A minibinder against a Bacillales Aha1-like domain

The surface covered by this 91-residue minibinder was a patch of strands, loops and helices, with aromatic side chains lying among charged ones. It belonged to a Bacillales protein containing an Activator of Hsp90 ATPase homologue 1/2-like C-terminal domain. All structures and binding effects described here, however plausible, were computed rather than measured.

Target: MLASIQKVEDHYFARFERQLQHSVEEVWAMLTDNEKLSKWFSELRVKDLRKGGIILFDMQDGTFEEMEITELEMYSVLEFTWAEDKVRFELYKENDGCLLILNETINKMTNHTPKDLAGWHVCLDVIHALLDGRTIESRKEEWEKWYEKYIQLTERYM

Starting binder: VNPPGQLDLDSPAAKIFLARTRRLGRRELRRRSRAAGVDLARDPEAFAAFLKAYFDRVLREYAAAGLIGDDNGHLTVEDVLQMPDSADDDR

Structure prediction before any mutation:
């Protein structure tokens, strides 16, 4: 359930996994269709879905930050820049659904890192709930719970 | 549009804001070096002047955004200057 973390040379990989009872196509739409994306990460908007394309982050001050899509394989791989880090979604078709993997390449562990990892953890739980037709009553309470876990997970690398 | 200082420190917007500030710092150093006709990073006195001016501005912006108090807890000048140069042409 928690991400696993590996240190490799100068950086870290955090790996999240979710087994979803939904098709690769349905899960891919949650990541790439702006109406579906907005339901779990309202600041993000896909502007140009291609390798070298753009995902916009709404800074909510009238400006947008552009994140580059560094890899794209339709229905399989979406990778984009995430500030000075990188996030990569991978989808694998399985007999009764889809394996969703999120990898974050972290250049430097900081005090913000556990907040970022808890955010992705909750985002994945929200995606899963949306696909299942369930609701999550309080994303903030879920984030606070997982934040405590991610502090413990990351402190050895600080 | 909310005024500066409304940034949620627990949010991904804080992460993005810091990254943008670091990128702009490197761009600003390059721009000043071109205008001066010298490599400011290799001129100790000019480099110190750049660091002081840039750092003072960044600290004010970060304090206004609620990212730091007066103690500079989350960003150093070294963090800004040691980031890789970008080939992106914002000019």
């Amino acid at each position: 359930m928690l991400a696993s973390i590996q240190k490799v040379e100068d950086h870290y990989f955090a790996r999240f996994e979710r087994q979803l009872q939904h098709s690769v196509e349905e899960v891919w739409a949650m990541l790439t269709d702006n109406e579906k994306l907005s339901k779990w990460f309202s600041e993000l908007r896909v502007k140009d879905l291609r390798k070298g394309g753009i995902i916009l982050f709404d800074m909510q001050d009238g400006t947008f930050e552009e994140m580059e899509i560094t890899e794209l394989e339709m229905y399989s791989v979406l990778e984009f820049t995430w500030a000075e880090d990188k996030v990569r979604f991978e989808l694998y078709k399985e007999n009764d659904g889809c394996l969703l993997i999120l990898n974050e390449t972290i250049n430097k562990m900081t005090n913000h890192t556990p907040k970022d990892l808890a955010g992705w953890h909750v985002c994945l739980d929200v995606i899963h709930a949306l696909l299942d037709g369930r609701t999550i009553e309080s994303r903030k309470e879920e984030w606070e719970k997982w934040y405590e876990k991610y502090i413990q997970l990351t402190e050895r690398y600080m | 549009v909310n005024p500066p200082g409304q940034l949620d420190l627990d949010s991904p917007a804080a992460k993005i804001f810091l990254a943008r500030t670091r990128r702009l710092g490197r761009r600003e150093l390059r721009r000043r070096s071109r205008a001066a006709g010298v490599d400011l990073a290799r001129d100790p006195e000019a480099f110190a002047a750049f660091l002081k001016a840039y750092f003072d501005r960044v600290l004010r912006e970060y304090a206004a955004a609620g990212l730091i108090g007066d103690d500079n807890g989350h960003l150093t000048v070294e963090d800004v200057l040691q980031m890789p140069d970008s080939a992106d042409d914002d000019r």

1. The first mutant carried A13E in the binder's first helix, where Ala13 packed against Phe57 on a target strand. Under this substitution, interaction with the target was predicted to be strongly disfavoured. No reliable pose emerged. A larger, charged side chain probably suited the aromatic face poorly.

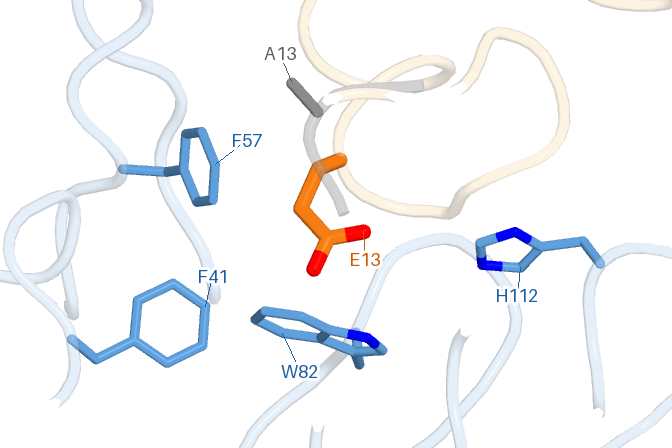
A13E near target Phe41, Phe57, Trp82 and His112, with the old side chain gray, the new one orange and target residues blue. The close-ups each come from a single predicted structure, whose polar contacts are dashed; the description keeps to bonds found in a majority of the models.

2. K15A and R20E came together in the same helix. Lys15 lay against target Trp82, Ala83 and His112 and formed salt bridges with Asp85 and Asp116, while Arg20 paired with target Glu65 and hydrogen-bonded to Thr63. As a result of the pair, much of the predicted affinity was lost, and the binder could not be placed with confidence. Removing one positive charge and reversing another beside acidic partners could each have hurt.

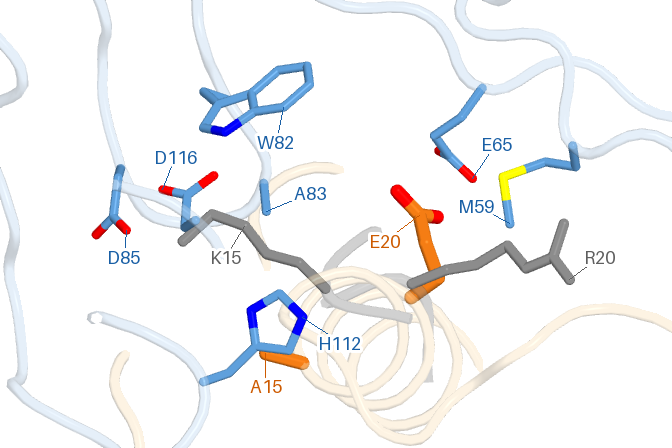
K15A and R20E laid onto the earlier pose, near target Glu65, Trp82, Asp85 and Asp116.

3. Next were L9F, at a loop leucine that grazed target His112 and Lys115, and K15R, at the lysine bridging target Asp85 and Asp116. The combination likely disfavoured complex formation, by a wide computed margin. The binding mode became uncertain. Arginine kept the charge, so its broader head may have fitted badly, although the phenylalanine could equally have been responsible.

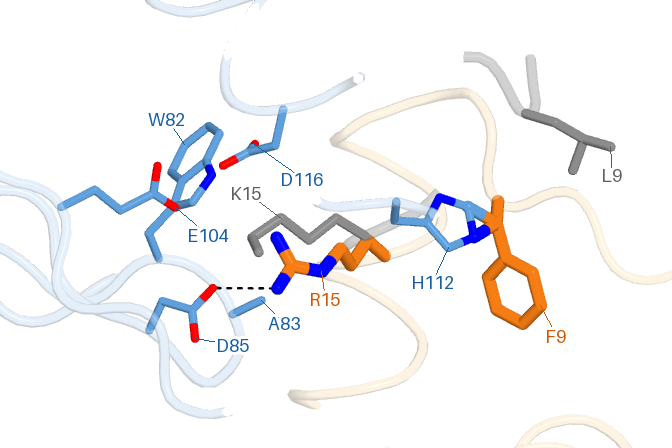
K15R and L9F, with target Trp82, Asp85, Glu104, His112 and Asp116.

4. D79E lengthened an acid in the binder's third helix that had formed a salt bridge with target Lys108. According to the prediction, it made the binder far better at holding the target. Glu79 only brushed target Asn111, while binder Gln82 gained packing against Thr110. The extra reach may have let this helix settle differently, but the contacts hardly explained so large a gain. This mutant became the working design.

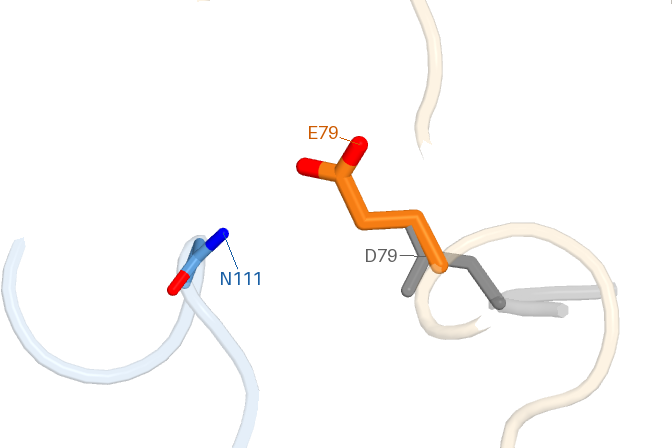
D79E beside target Asn111, with the old binder laid onto the new pose.

5. Q6R changed a loop residue with no lasting target contact, and E79D shortened the glutamate that brushed target Asn111. Predicted binding, given both, dropped sharply. Neither new side chain held a steady contact, and the pose shifted. Binder Pro12 gained packing on target Gly119, Trp120 and Cys123, but Asp10 lost its salt bridge to target Lys115 and Ser11 its backbone hydrogen bond to target His112. Undoing the previous substitution was a plausible cause, though Q6R was not tested alone.

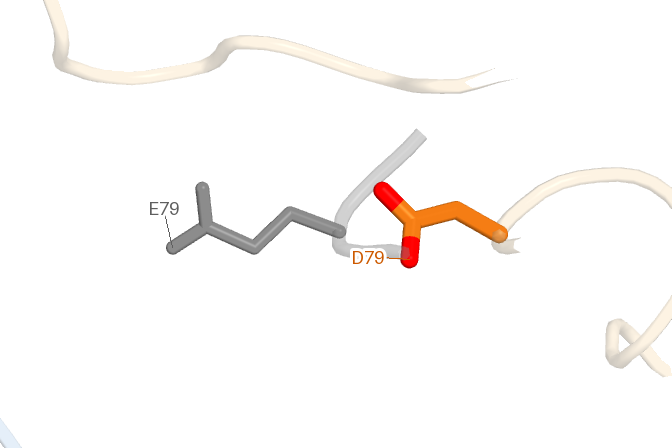
E79D, with the old binder laid onto the new pose and no target residue close enough to draw.

6. Y62W replaced a tyrosine in the binder's second helix that hydrogen-bonded to target Asp61. It seemed from the modelling that this left affinity much lower. No trustworthy arrangement of the complex was found. Tryptophan lacks the hydroxyl and is bulkier, so it may have broken the bond or crowded the binder's own fold.

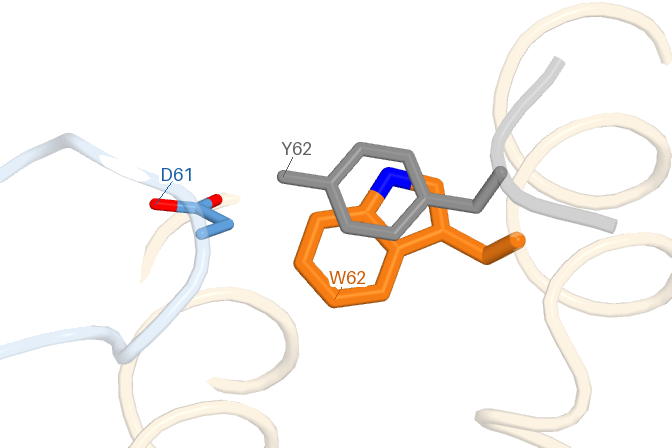
Y62W laid onto the earlier pose, beside target Asp61.

7. A13I and A19G altered first-helix alanines, the former resting on target Phe57 and the latter on target Ala83 and Glu84. Under this pair, the computed interaction was heavily disfavoured, with no convincing pose. Like glutamate, isoleucine may have been too large for position 13, but glycine could also have loosened the helix.

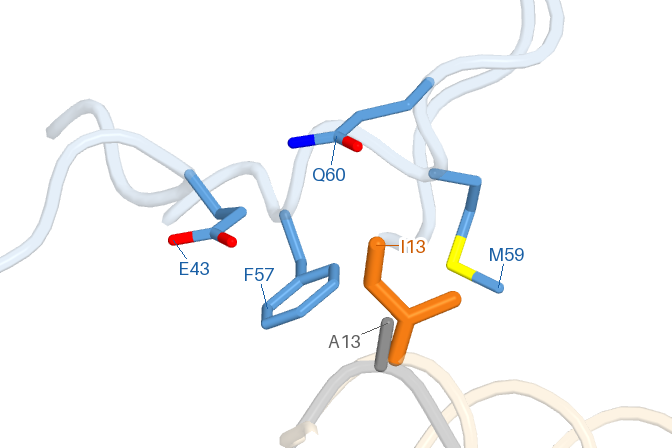
A13I near target Glu43, Phe57, Met59 and Gln60.

8. K15R returned, now with R20Y. Lys15 still bridged target Asp85 and Asp116, and Arg20 in the working design paired with both Asp61 and Glu65 of the target. As a result of these substitutions, a great deal of modelled affinity was lost, and the binder's placement was unresolved. Both mutants containing Arg15 had fared badly, suggesting a need for lysine's shape, though neither isolated it.

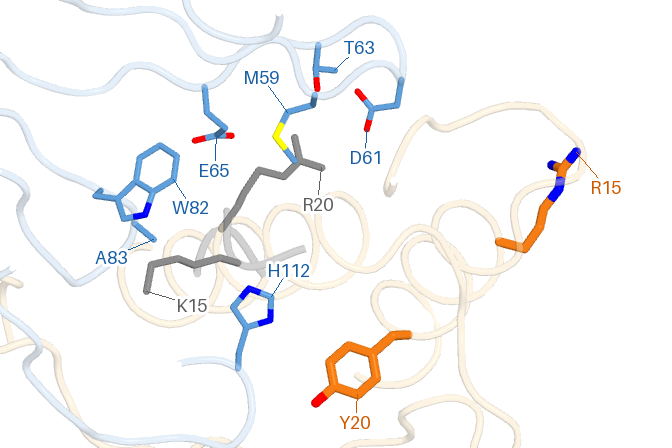
K15R and R20Y laid onto the earlier pose, near target Asp61, Glu65, Trp82 and His112.

9. D10Y was combined with R20H. Asp10, in the loop before the first helix, packed on target Trp143 and formed salt bridges with Lys115 and Lys140; Arg20 paired with target Asp61 and Glu65. The combination likely favoured complex formation, with a large predicted gain. Tyr10 packed on target Lys140 and Trp143, while His20 lay on target Met59 and hydrogen-bonded to Glu65. The pose shifted, bringing binder Leu7 onto target Glu43, Phe57 and Met59, although binder Ser11 lost its bond to His112 and binder Pro12 and Ile16 gave up some packing. New packing apparently outweighed the lost salt bridges, but neither substitution could be credited alone. Both were carried into the working design.

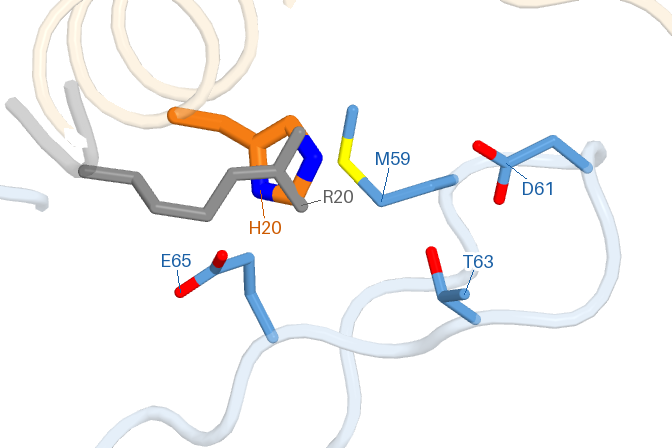
R20H among target Met59, Asp61, Thr63 and Glu65.

10. L18I changed a first-helix leucine that leaned on target His112. According to the prediction, the binder was left no better or worse at holding the target. Ile18 made the same contact, suggesting that either branched shape served. The working design kept leucine.

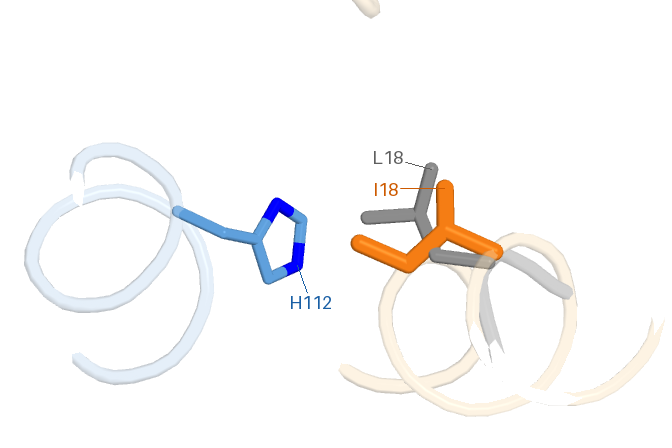
L18I against target His112.

11. D8R was paired with E79D. The backbone of loop residue Asp8 hydrogen-bonded to target Glu43, and Glu79 by now packed on target Asn111, hydrogen-bonded to His112 and formed a salt bridge with Lys115. Predicted binding, given the pair, stayed about level. Arg8 kept the backbone bond but sat near the like charge of target Arg139, and Asp79 still engaged His112 and Lys115. Binder His74 gained contacts with target Glu144 and Tyr147, while binder Leu7 and Tyr62 lost some packing. In this pose the shorter acid apparently sufficed, unless gains and losses cancelled. Neither substitution was kept.

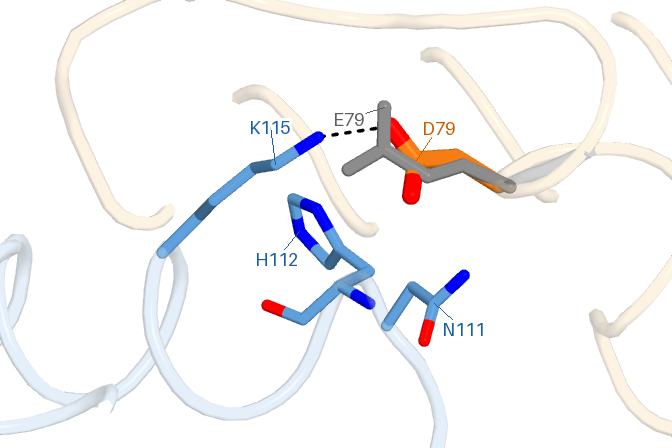
E79D beside target Asn111, His112 and Lys115.

12. S86F replaced a serine in the binder's C-terminal loop that hydrogen-bonded to target Glu84. It appeared to leave the computed affinity far lower. Phe86 found no stable partner. Binder Phe17 gained target Met59, but Leu7 lost it, Pro12 lost its backbone bond to target Trp82, and Ala13 left target Phe41. Losing the hydroxyl may have released the tail, though the more distant changes had no obvious explanation.

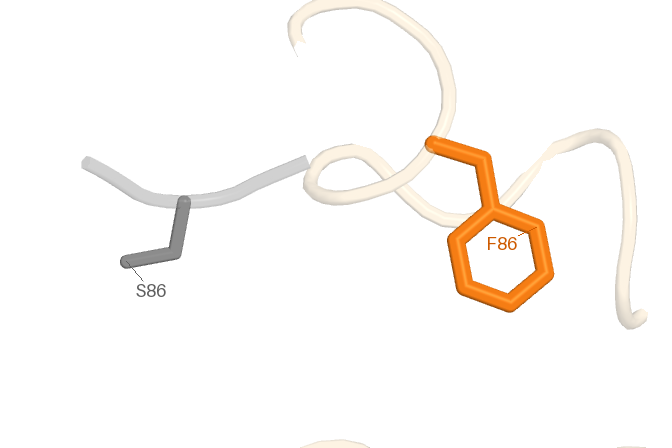
S86F, with the old binder laid onto the new pose and no target residue near enough to show.

13. R23Q removed the charge from a first-helix arginine that formed a salt bridge with target Glu65. Under this substitution, the predicted interaction was strongly disfavoured, and no dependable pose remained. Glutamine is shorter and neutral, so the result pointed to the importance of that ion pair.

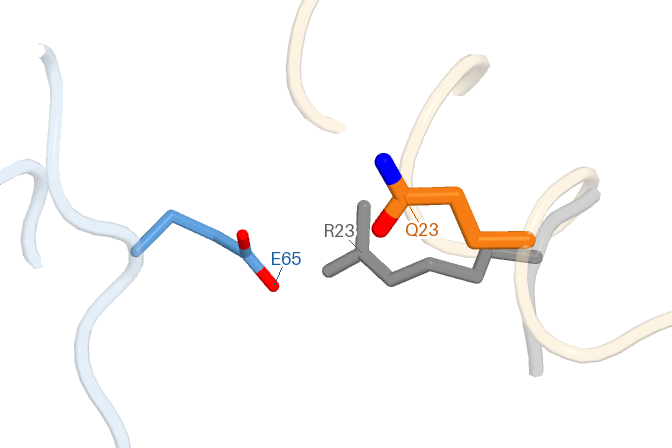
R23Q beside target Glu65.

14. Q6Y came with A19G. Loop residue Gln6 only skimmed target Glu43 and Gln60, as Ala19 did target Ala83. As a result of the two, predicted affinity was largely lost, and the docking became uncertain. Such light contacts explained little. Glycine, present in both poor mutants at position 19, may have destabilised the helix, but the tyrosine could not be excluded.

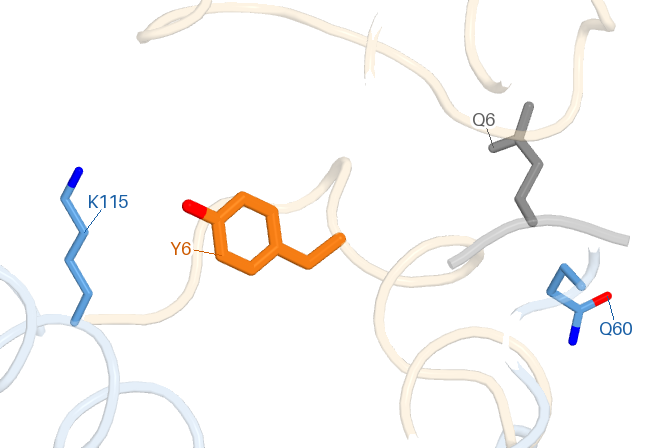
Q6Y laid onto the earlier pose, with target Gln60 and Lys115.

15. L7V shortened the loop leucine that packed on target Glu43, Phe57, Met59 and Gln60. It likely disfavoured complex formation, with a large computed loss. Val7 kept only a glancing contact with Glu43. Binder Phe17 picked up target Met59, while binder Gln82 lost its backbone bond to target Lys108. Valine was presumably too short to cover the hydrophobic patch.

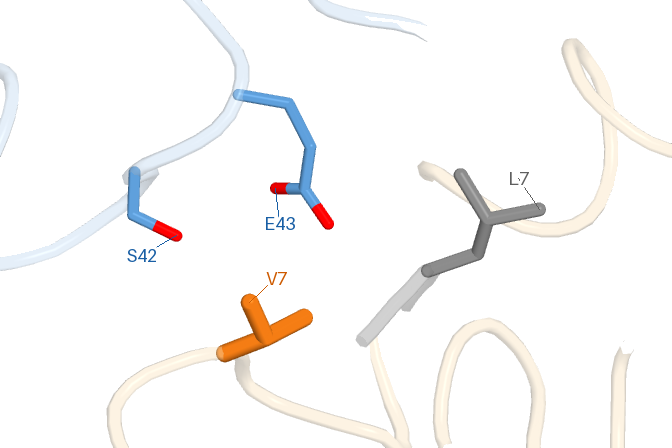
L7V near target Ser42 and Glu43, with the old binder laid onto the new pose.

The best design was the ninth mutant, carrying D10Y, R20H and D79E. It was predicted to bind far better than the starting binder, with a confidently modelled interface.

Final binder: VNPPGQLDLYSPAAKIFLAHTRRLGRRELRRRSRAAGVDLARDPEAFAAFLKAYFDRVLREYAAAGLIGDDNGHLTVEEVLQMPDSADDDR

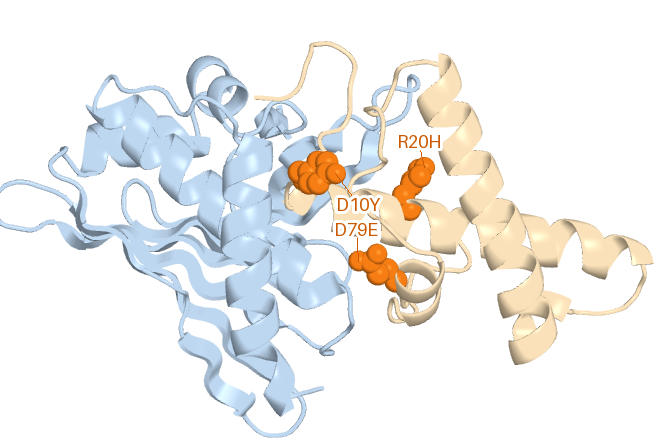
The final complex, with the target pale blue, the binder pale orange and side chains that differ from the start as orange spheres.

The predictions favoured a binder whose first helix and preceding loop covered the target's Phe41, Phe57, Met59 and Trp82. That meant leucine's reach at binder position 7 and a small alanine at 13, with Pro12 and Ile16, both untested, supplying further packing. At the acidic rim, they favoured Lys15 against target Asp85, Glu104 and Asp116, and Arg23 against target Glu65. Tyr10 on target Trp143 and His20 on target Met59 and Glu65 were favoured as a pair.

Elsewhere, the models preferred the hydroxyl-bearing Tyr62 and Ser86 opposite target Asp61 and Glu84, and an acid at 79 near target His112 and Lys115, with glutamate the safer choice. Position 18 accepted leucine or isoleucine. The predictions argued against glutamate at 13, shortening Leu7, neutralising Arg23, and bulkier aromatics at 62 or 86. Isoleucine at 13, replacements for Lys15 or Gln6, glycine at 19, and glutamate or tyrosine at 20 also looked unfavourable, but were seen only alongside other substitutions.